The target is a bacterial YdhG-like domain-containing protein.

Target sequence: MHSKPKTVDDYISNFEPEVQTKLKAIREIVLEEAPKASECISYEMPTYKLRGNLVHFGAFKKHIGLYPTPGGISEFAQELAMYTGAKGSVQFPLDEDLPLDLIRRIVRFRVAQANDDTGG

Starting antibody Fv, with heavy (HC) and light (LC) chains each numbered sequentially: VH: QVQLQESGPGLVKPSQTLSLTCSFSGFSITDELYGSGWIRQPSGKGLEWLAHISGQGNTYYNPSLKSRLTISKDTSKNQVSLKITSVTAADTAVYFCARIKIPTISFDSWGQGTLVTVSS VL: DIQMTQSTSSLSASVGDRVTITCRASQSIGDGLNWYQQKPGKAVKLLIYWILVLQSGVPSRFSGSGSGTDYTLTISSLQQEDFATYFCQQGEDYPITFGQGTKLEIK

Backbone model:
Amino acid sequence: MHSKPKTVDDYISNFEPEVQTKLKAIREIVLEEAPKASECISYEMPTYKLRGNLVHFGAFKKHIGLYPTPGGISEFAQELAMYTGAKGSVQFPLDEDLPLDLIRRIVRFRVAQANDDTGG
Amino acid sequence: QVQLQESGPGLVKPSQTLSLTCSFSGFSITDELYGSGWIRQPSGKGLEWLAHISGQGNTYYNPSLKSRLTISKDTSKNQVSLKITSVTAADTAVYFCARIKIPTISFDSWGQGTLVTVSS
Amino acid sequence: DIQMTQSTSSLSASVGDRVTITCRASQSIGDGLNWYQQKPGKAVKLLIYWILVLQSGVPSRFSGSGSGTDYTLTISSLQQEDFATYFCQQGEDYPITFGQGTKLEIK
């Protein structure tokens, strides 16, 4: 029903307030950890690029999906073991609080992978 | 476990409407993590995406054929259908249904295909 | 529209060889590049999505790489069962488009 969003602001605005709060929290983490990353909509979801794809995230009916690439998943495999996921993705249930500290550490790790010279 | 089965007419005369149906088992066509759609392959040639419909019901069409295509779903039968109007010999191909995974936009399960020949 | 070009239509190699199949996009497609295998008489099989992620059940001898507009599928040690046609596909923007295919023939 909704038109394809053109910006991350448009994307987030299509969700209920509680979901918007969670999406904004992840967005803020990504922008803080990767201030030089470009932000766009790709695959109908928020996408961040820093010398290549850094991370995607989006909201679904019952979860938030985080897509930090296989490296981001494998580095944190033990801490992510309690969540549903795949080689390049992890699902955080909407009926639980987001593990914001873990998400920040994943994004920080990805930034370090993408560029030695960016600083934290 | 996910199985897709195409059903179609085999032979269609020029100017008529081609109707195709894909039956799914082991997967619900309303699952928001996926979409369902159609790809065709003329003999000895490449793959051409035609259309898909998301679990939420959003439709996507190849603009080169858009005026002739209608994709729909029947959730009670777990089926996705495609109609192509005003067919010509150029529409002769093997037609595949496939499941499309969101957000990768990759076709992760395919049917075996059904040959449709357009001949007077 | 984003056009996907596989410059090689047919490639011959021997079992055990390292094989590289290339794909070029007419504009940048981010990480939206996927690879498929098609064998006669069998359903098309997703091999790799998002440039480099192996689909479940795909042997580790398959790998992908690339960025921007240039992408490769590599088979590190070719096996008899790898005789097939390989397609790239972009999912970055609509319409979804495929490369025309590269037929891999075993010598």
């Amino acid at each position: 029903m909704h038109s394809k969003p053109k910006t991350v602001d448009d994307y987030i605005s299509n969700f209920e307030p509680e979901v918007q709060t969670k999406l904004k929290a992840i967005r803020e983490i990504v922008l803080e950890e990767a201030p030089k990353a470009s932000e766009c909509i790709s695959y109908e979801m928020p996408t961040y690029k820093l010398r290549g794809n850094l991370v995607h995230f989006g909201a679904f009916k019952k979860h938030i999906g985080l897509y930090p690439t296989p490296g981001g998943i494998s580095e944190f495999a033990q801490e992510l073991a309690m969540y549903t996921g795949a080689k390049g993705s992890v699902q955080f249930p909407l009926d639980e609080d987001l593990p914001l500290d873990l998400i920040r550490r994943i994004v920080r790790f990805r930034v370090a992978q993408a560029n030695d010279d960016t600083g934290g | 476990q996910v199985q897709l089965q195409e059903s179609g007419p085999g032979l269609v005369k020029p100017s008529q409407t081609l109707s195709l149906t894909c039956s799914f088992s082991g997967f619900s066509i309303t699952d928001e993590l996926y979409g369902s759609g159609w790809i065709r392959q003329p003999s000895g040639k490449g793959l051409e995406w035609l259309a898909h419909i998301s679990g939420q019901g959003n439709t996507y069409y190849n603009p080169s054929l858009k005026s002739r295509l209608t994709i729909s779903k029947d959730t009670s039968k777990n089926q996705v259908s495609l109609k192509i109007t005003s067919v010509t010999a150029a529409d002769t191909a093997v037609y595949f249904c496939a499941r499309i995974k969101i957000p990768t936009i990759s076709f992760d399960s395919w049917g075996q295909g059904t040959l449709v020949t357009v001949s007077s | 529209d984003i056009q996907m070009t596989q410059s090689t239509s047919s490639l011959s190699a021997s079992v055990g060889d390292r094989v590289t199949i290339t794909c070029r996009a007419s504009q940048s497609i981010g990480d939206g590049l996927n690879w498929y295998q098609q064998k006669p008489g069998k359903a098309v099989k997703l091999l790799i999505y998002w440039i480099l992620v192996l689909q479940s059940g795909v042997p580790s001898r398959f790998s992908g790489s690339g960025s921007g507009t240039d992408y490769t599928l590599t088979i590190s040690s070719l096996q008899q069962e790898d005789f097939a046609t390989y397609f790239c596909q972009q999912g970055e923007d609509y319409p979804i488009t495929f490369g025309q295919g590269t037929k891999l023939e075993i010598k």

Every structure and binding outcome here comes from prediction, and nothing has been measured.

## Trial 1: HC 33 and 60

The edits are HC Leu33 to Asp and HC Tyr60 to Ala. In the starting design, the first parent, the leucine rests against target Phe60, while the tyrosine contacts and hydrogen-bonds to target Glu44.

The variant ranks far worse and cannot be placed reliably on the target. Putting a charge beside an aromatic ring and removing the tyrosine's contacts could both be costly.

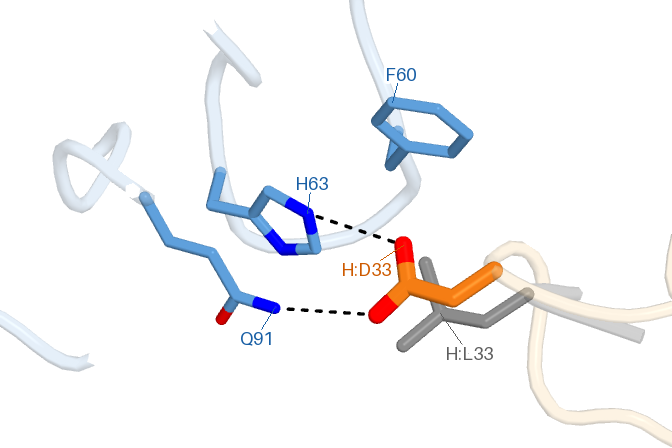
HC Leu33 to Asp near target Phe60, with the old side chain gray, the new one orange and target residues blue. Here and below, any dashes link polar atoms that lie close in one sampled model; some don't hold up in repeat predictions, and the text doesn't count them.

## Trial 2: HC 103 and LC 31

HC Pro103 to Trp is paired with LC Asp31 to Leu. The proline, in CDR-H3, lies against target Met45 and Tyr67. The aspartate, in CDR-L1, hydrogen-bonds to target Tyr43 and Asn53.

Predicted binding is much weaker, and no dependable complex emerges. Tryptophan may be too bulky for the proline's site, and leucine's side chain cannot form hydrogen bonds.

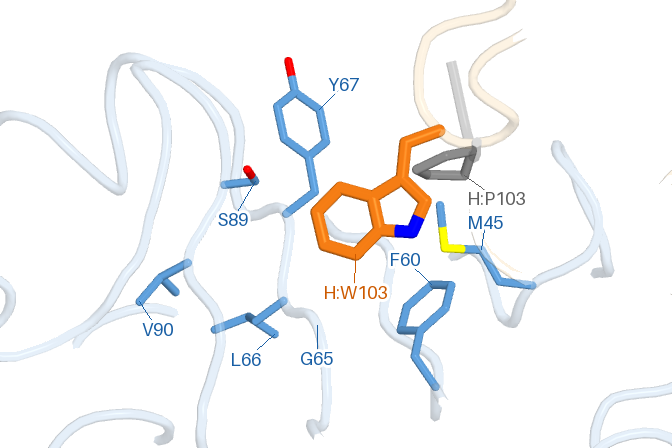
HC Pro103 to Trp near target Met45, Phe60 and Tyr67.

## Trial 3: LC 94

LC Tyr94 to Glu changes a CDR-L3 residue that only grazes target Lys4 and Glu44.

This design outperforms the parent in silico and replaces it. The glutamate finds no lasting partner, but HC Ile105 now reaches target Glu44 and LC Glu92 settles against target Tyr43. The benefit may therefore be indirect, arising from how neighboring residues sit.

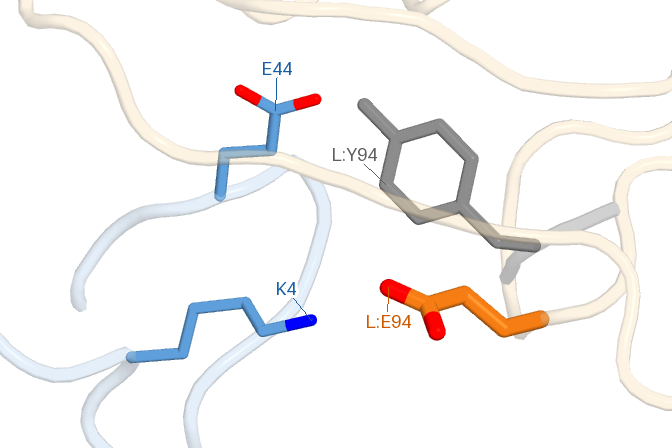
LC Tyr94 to Glu beside target Lys4 and Glu44.

## Trial 4: HC 103 and LC 92

HC Pro103 to Ile comes with LC Glu92 to Ser. In this parent, the proline touches target Tyr43, Met45 and Tyr67. The glutamate forms a salt bridge with target Lys49 and hydrogen-bonds to target Tyr43 and, through its own backbone, target Ser42.

The pair is predicted to be severely damaging, leaving the binding mode unresolved. Isoleucine is nonpolar but lacks proline's backbone constraint, and serine cannot form the salt bridge. Either loss might contribute.

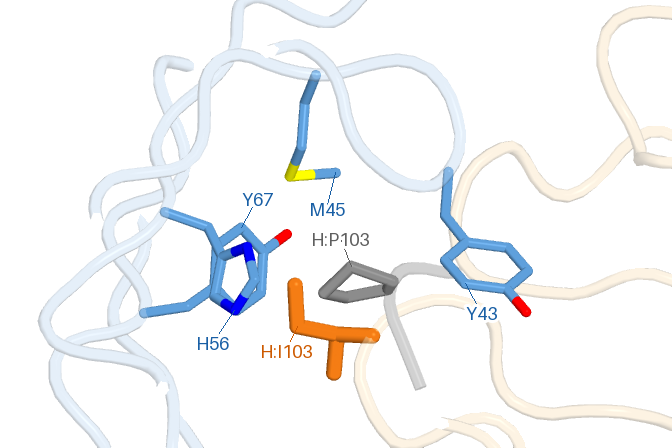
HC Pro103 to Ile among target Tyr43, Met45, His56 and Tyr67.

## Trial 5: HC 32 and LC 31

Here HC Glu32 to Phe joins LC Asp31 to Leu. The glutamate, in CDR-H1, lies along target Phe60 and Lys61 and hydrogen-bonds to the latter's backbone. The aspartate touches target Asn53.

The result ranks far worse, with no trustworthy placement. Both edits replace carboxylates with hydrophobic groups, which may leave polar target atoms without partners.

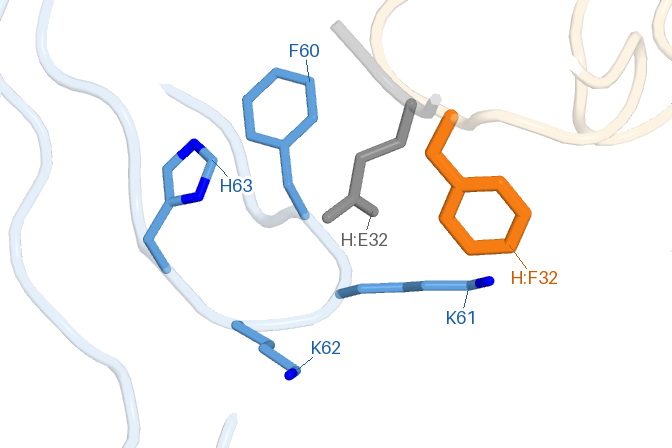
HC Glu32 to Phe beside target Phe60 and Lys61.

## Trial 6: HC 105 and LC 92

HC Ile105 to Leu alters a CDR-H3 contact with target Tyr43 and Glu44. LC Glu92 to Ala shortens the residue that meets target Ser42, Tyr43 and Lys49.

The edits are predicted to be tolerated, ranking about level with the parent, which stays. Leucine keeps both contacts. Alanine retains the backbone bond to target Ser42 and still touches Tyr43, but loses the side-chain hydrogen bond and salt bridge. New contacts may compensate: LC Asp31 hydrogen-bonds to target Tyr43 and His56, and LC Trp50 meets the same tyrosine.

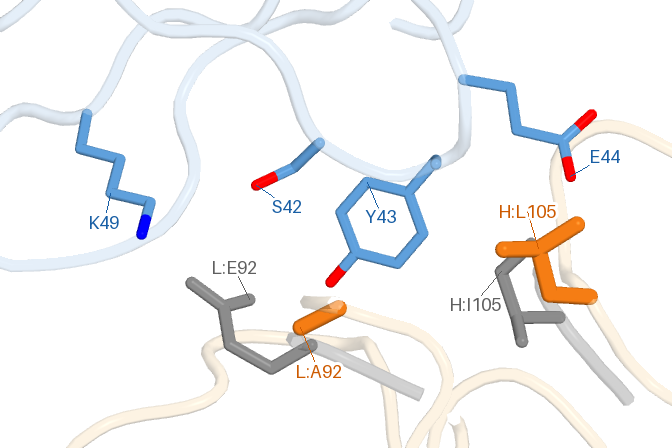
LC Glu92 to Ala and HC Ile105 to Leu around target Ser42, Tyr43, Glu44 and Lys49.

## Trial 7: LC 31 and 32

LC Asp31 to Tyr and LC Gly32 to Asp change adjacent CDR-L1 residues. The original aspartate contacts target Asn53, and the glycine's backbone hydrogen-bonds to target Tyr43.

Predicted binding is essentially unchanged, and the parent is retained. The binder shifts, with LC Tyr31 against target Thr69 and LC Asp32 hydrogen-bonded to target Asn53. Target Glu44 trades a hydrogen bond from HC His52 for one from HC Asn58 and loses contact with HC Ile105. Gains and losses appear to cancel.

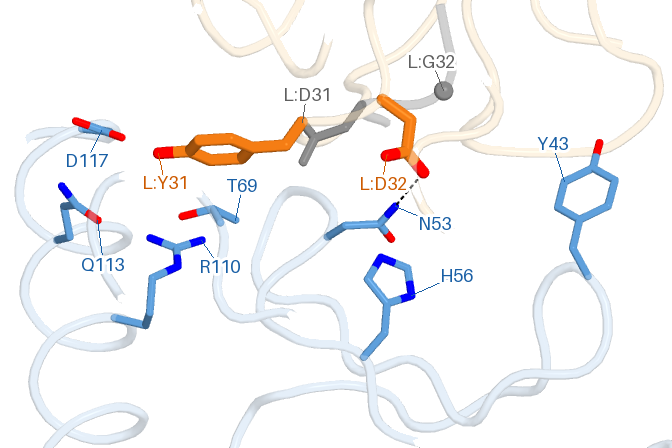
LC Asp31 to Tyr and LC Gly32 to Asp near target Tyr43, Asn53 and Thr69.

## Trial 8: HC 32 and 103

HC Glu32 to Leu and HC Pro103 to Leu affect separate target patches: Phe60 and Lys61 for the glutamate, and Tyr43, Met45 and Tyr67 for the proline.

The variant underperforms badly in silico, and its contacts cannot be assigned. Leucine offers neither a side-chain hydrogen bond acceptor nor a rigid ring, so both sites may suffer.

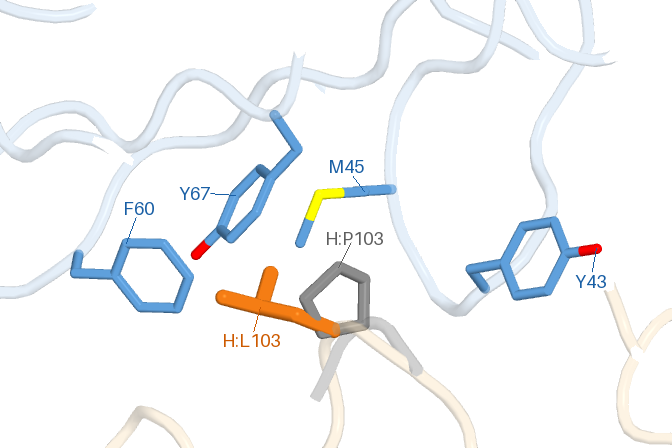
HC Pro103 to Leu, overlaid on the parent's pose, near target Tyr43, Met45 and Tyr67.

## Trial 9: HC 32 and 105

HC Glu32 to Val replaces the hydrogen bond partner of the target Lys61 backbone. It accompanies HC Ile105 to Leu, at the contact with target Tyr43 and Glu44.

Together they are predicted to impair binding greatly, and no convincing pose remains. Because the same leucine is tolerated in trial 6, suspicion falls on the short, nonpolar valine, although neither edit is tested alone.

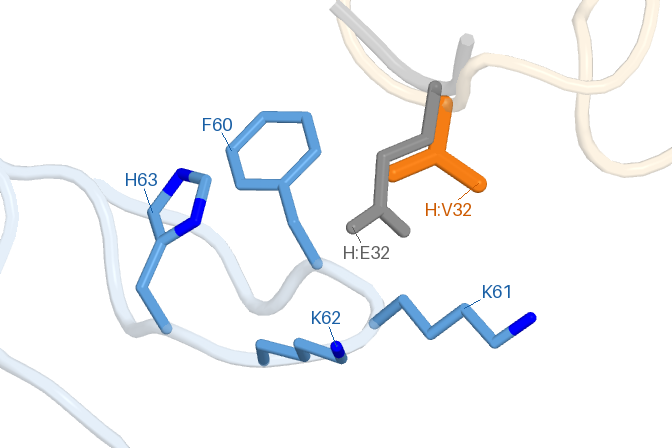
HC Glu32 to Val near target Phe60 and Lys61.

## Trial 10: HC 60

HC Tyr60 to Gln replaces a CDR-H2 ring that leans on target Lys4 and Glu44.

The variant ranks worse. Glutamine hardly reaches either residue. Target Glu44 also loses its contacts with HC His52 and Ile105, and target Tyr43 loses its bond to LC Gly32. The broad aromatic side chain probably helps seat this target loop against several binder residues.

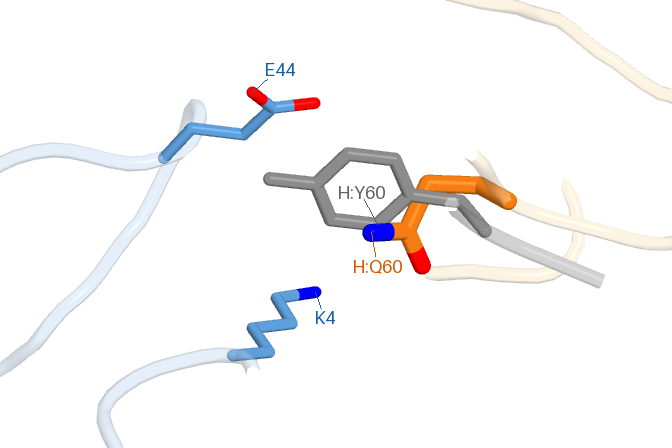
HC Tyr60 to Gln beside target Lys4 and Glu44.

## Trial 11: HC 103

HC Pro103 to Lys is the sole edit, at the contact with target Tyr43, Met45 and Tyr67.

Predicted binding is far weaker, with no well-defined complex. A change at this position is thus sufficient to disrupt the model. A long, flexible, charged side chain likely suits this largely nonpolar patch much less than a compact ring does.

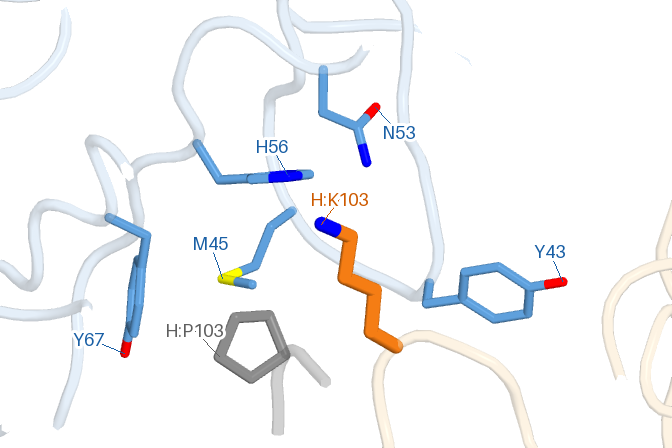
HC Pro103 to Lys among target Tyr43, Met45 and Tyr67.

## Trial 12: HC 60 and LC 92

HC Tyr60 to His changes the ring against target Lys4 and Glu44. LC Glu92 to Met changes the partner of target Ser42, Tyr43 and Lys49.

This combination ranks far worse, and its orientation on the target is uncertain. The smaller ring may give less support, as trial 10 suggests. Lost charge at LC 92 is a weaker explanation, since alanine is tolerated there in trial 6, though methionine could fit poorly.

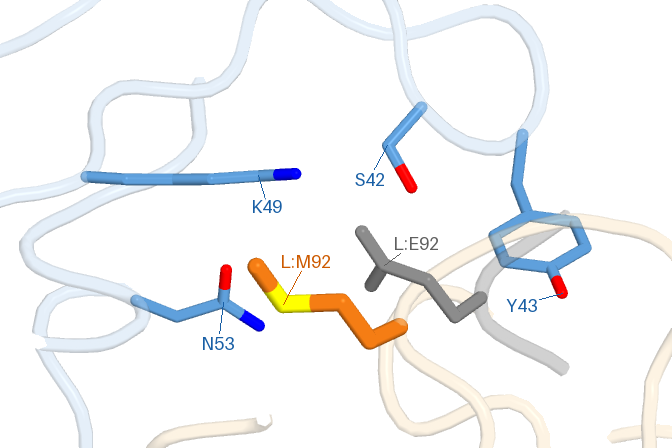
LC Glu92 to Met near target Ser42, Tyr43 and Lys49.

## Trial 13: HC 58 and LC 32

HC Asn58 to Asp is combined with LC Gly32 to Ser. The asparagine, in CDR-H2, brushes target His2 and Lys4, while the glycine's backbone bonds to target Tyr43.

In silico, the design underperforms the parent. HC Asp58 contacts target Lys4 but also lies near target Glu44, where like charges may repel. LC Ser32 gives up the backbone bond and only skims target Asn53. A new contact between LC Trp50 and target Pro70 apparently does not compensate.

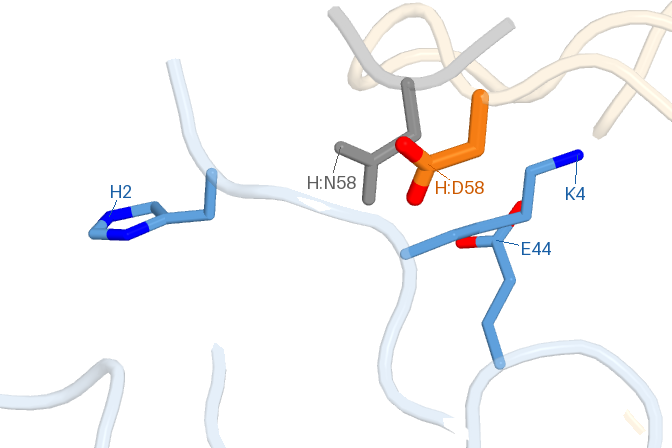
HC Asn58 to Asp near target His2, Lys4 and Glu44.

## Trial 14: HC 32 and 103

HC Glu32 to Leu, beside target Phe60 and Lys61, now accompanies HC Pro103 to Met, beside target Tyr43, Met45 and Tyr67.

The edits are predicted to be highly damaging and yield no credible bound arrangement. As in trial 8, hydrophobicity seems unable to stand in for the glutamate's hydrogen bond, the proline's shape, or both.

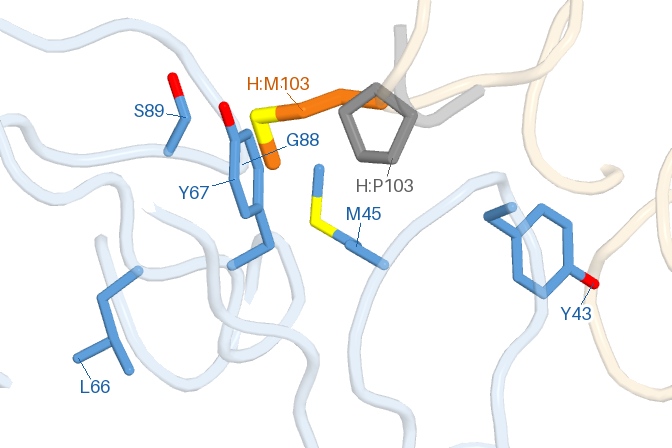
HC Pro103 to Met, overlaid on the parent's pose, near target Tyr43, Met45 and Tyr67.

## Trial 15: HC 59 and LC 32

HC Thr59 to Pro changes a CDR-H2 residue in marginal contact with target Lys4. LC Gly32 to Asp adds a side chain where the backbone bonds to target Tyr43.

Predicted binding is far stronger, and this design becomes the parent. LC Asp32 forms a salt bridge with target Lys49 and a hydrogen bond with target Asn53, while HC Pro59 has no consistent contact. The binder shifts, bringing HC His52 onto target Tyr43, HC Asn58 onto target Lys4, and HC Ser54 into a hydrogen bond with target Glu44. Some earlier contacts with target Glu44 and Ser42 disappear.

The salt bridge is a plausible contributor, and proline may stiffen CDR-H2. However, the same aspartate brings no net gain alongside LC Tyr31 in trial 7, so the credit belongs to the pair.

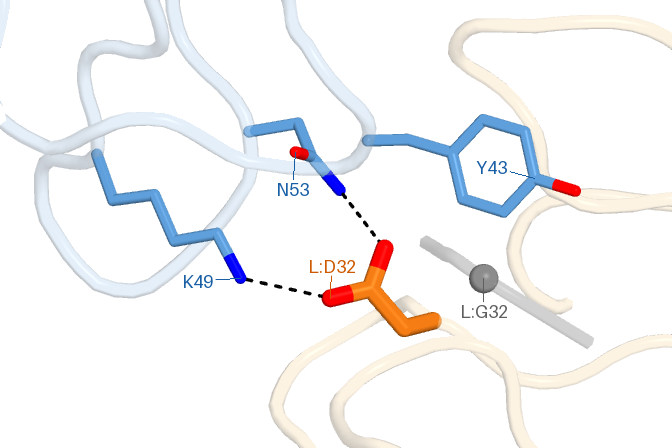
LC Gly32 to Asp beside target Tyr43, Lys49 and Asn53.

## Trial 16: HC 32 and LC 50

HC Glu32 to Ile, at target Phe60 and Lys61, is paired with LC Trp50 to His. The tryptophan, in CDR-L2, spans target Asn53, His56, Thr69 and Pro70.

The variant ranks much worse and has no reliable docking position. Histidine probably covers less of that surface, and isoleucine cannot reproduce the glutamate's hydrogen bond. Their separate costs are unknown.

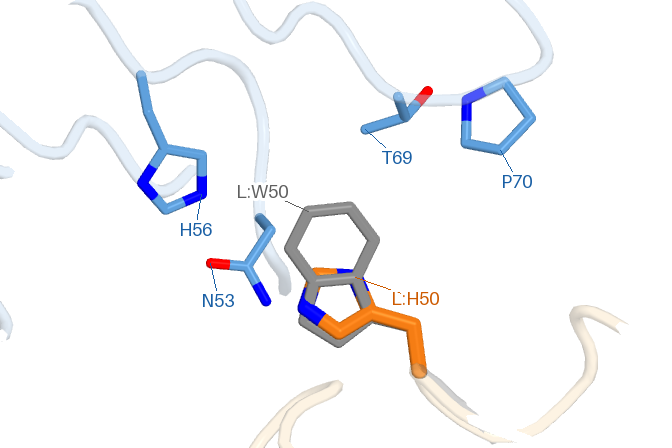
LC Trp50 to His, overlaid on the parent's pose, near target Asn53, His56, Thr69 and Pro70.

## Trial 17: HC 52 and 61

HC His52 to Ile and HC Tyr61 to Phe both fall in CDR-H2. The histidine rests on target Tyr43, and the tyrosine has no persistent target contact.

The pair is predicted to be advantageous and is carried forward. Isoleucine still touches target Tyr43, phenylalanine makes no stable contact, and LC Trp50 loses target Pro70. A nonpolar side chain may suit the target's ring better, but the contacts do not clearly explain the gain.

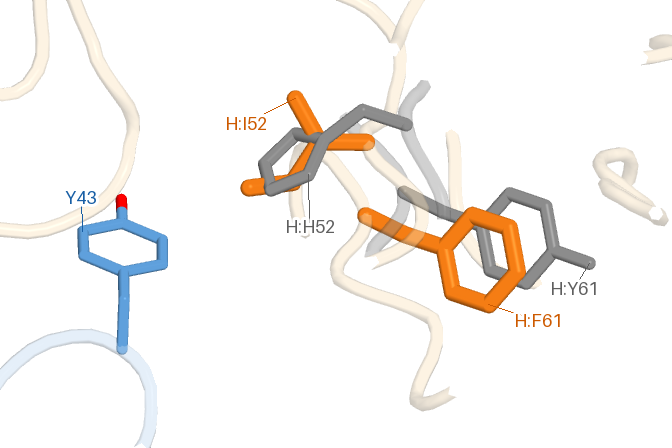
HC His52 to Ile and HC Tyr61 to Phe, shown with target Tyr43.

## The resulting design

The design from trial 17 is the best overall, ranking far better than the start, with a confidently predicted interface. It carries HC His52 to Ile, HC Thr59 to Pro, HC Tyr61 to Phe, LC Gly32 to Asp and LC Tyr94 to Glu.

Final sequence: VH: QVQLQESGPGLVKPSQTLSLTCSFSGFSITDELYGSGWIRQPSGKGLEWLAIISGQGNPYFNPSLKSRLTISKDTSKNQVSLKITSVTAADTAVYFCARIKIPTISFDSWGQGTLVTVSS VL: DIQMTQSTSSLSASVGDRVTITCRASQSIGDDLNWYQQKPGKAVKLLIYWILVLQSGVPSRFSGSGSGTDYTLTISSLQQEDFATYFCQQGEDEPITFGQGTKLEIK

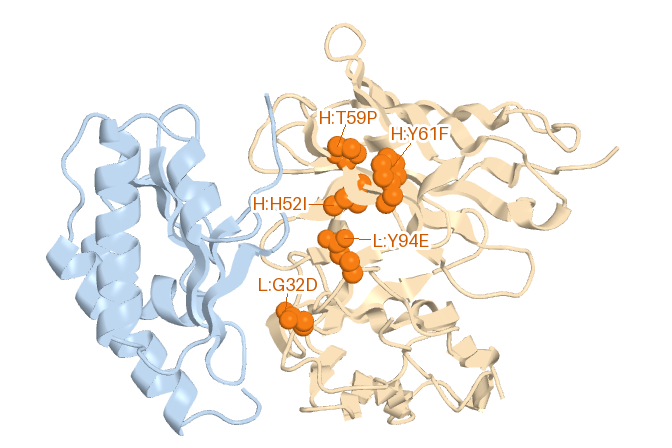
The final complex, with the target pale blue, the binder pale orange and side chains that differ from the start as orange spheres.

## What the predictions favor

The modelled interface centers on target Tyr43 and Glu44. The predictions favor largely nonpolar packing around the tyrosine, from HC Ile52, Ile102 and Ile105 and LC Ile96. The glutamate takes neutral hydrogen bond donors: HC Ser54, Asn58 and the aromatic Tyr60. Nearby, target Met45, His56 and Tyr67 receive the compact ring of HC Pro103.

Acidic side chains suit the surrounding polar sites. LC Asp32 and Glu92 pair with target Lys49, LC Asp31 and Asp32 bond to target Asn53, and HC Glu32 bonds to the target Lys61 backbone. Further packing comes from HC Leu33 on target Phe60 and the large ring of LC Trp50 on target Asn53 and Thr69.

The clearest things to avoid, each tested alone, are lysine at HC 103 and glutamine at HC 60. Every variant lacking HC Pro103 or HC Glu32 ranks far worse, though the glutamate is only ever changed alongside another edit. Paired edits also argue, more tentatively, against an acid at HC 33 or HC 58 and a smaller ring at LC 50.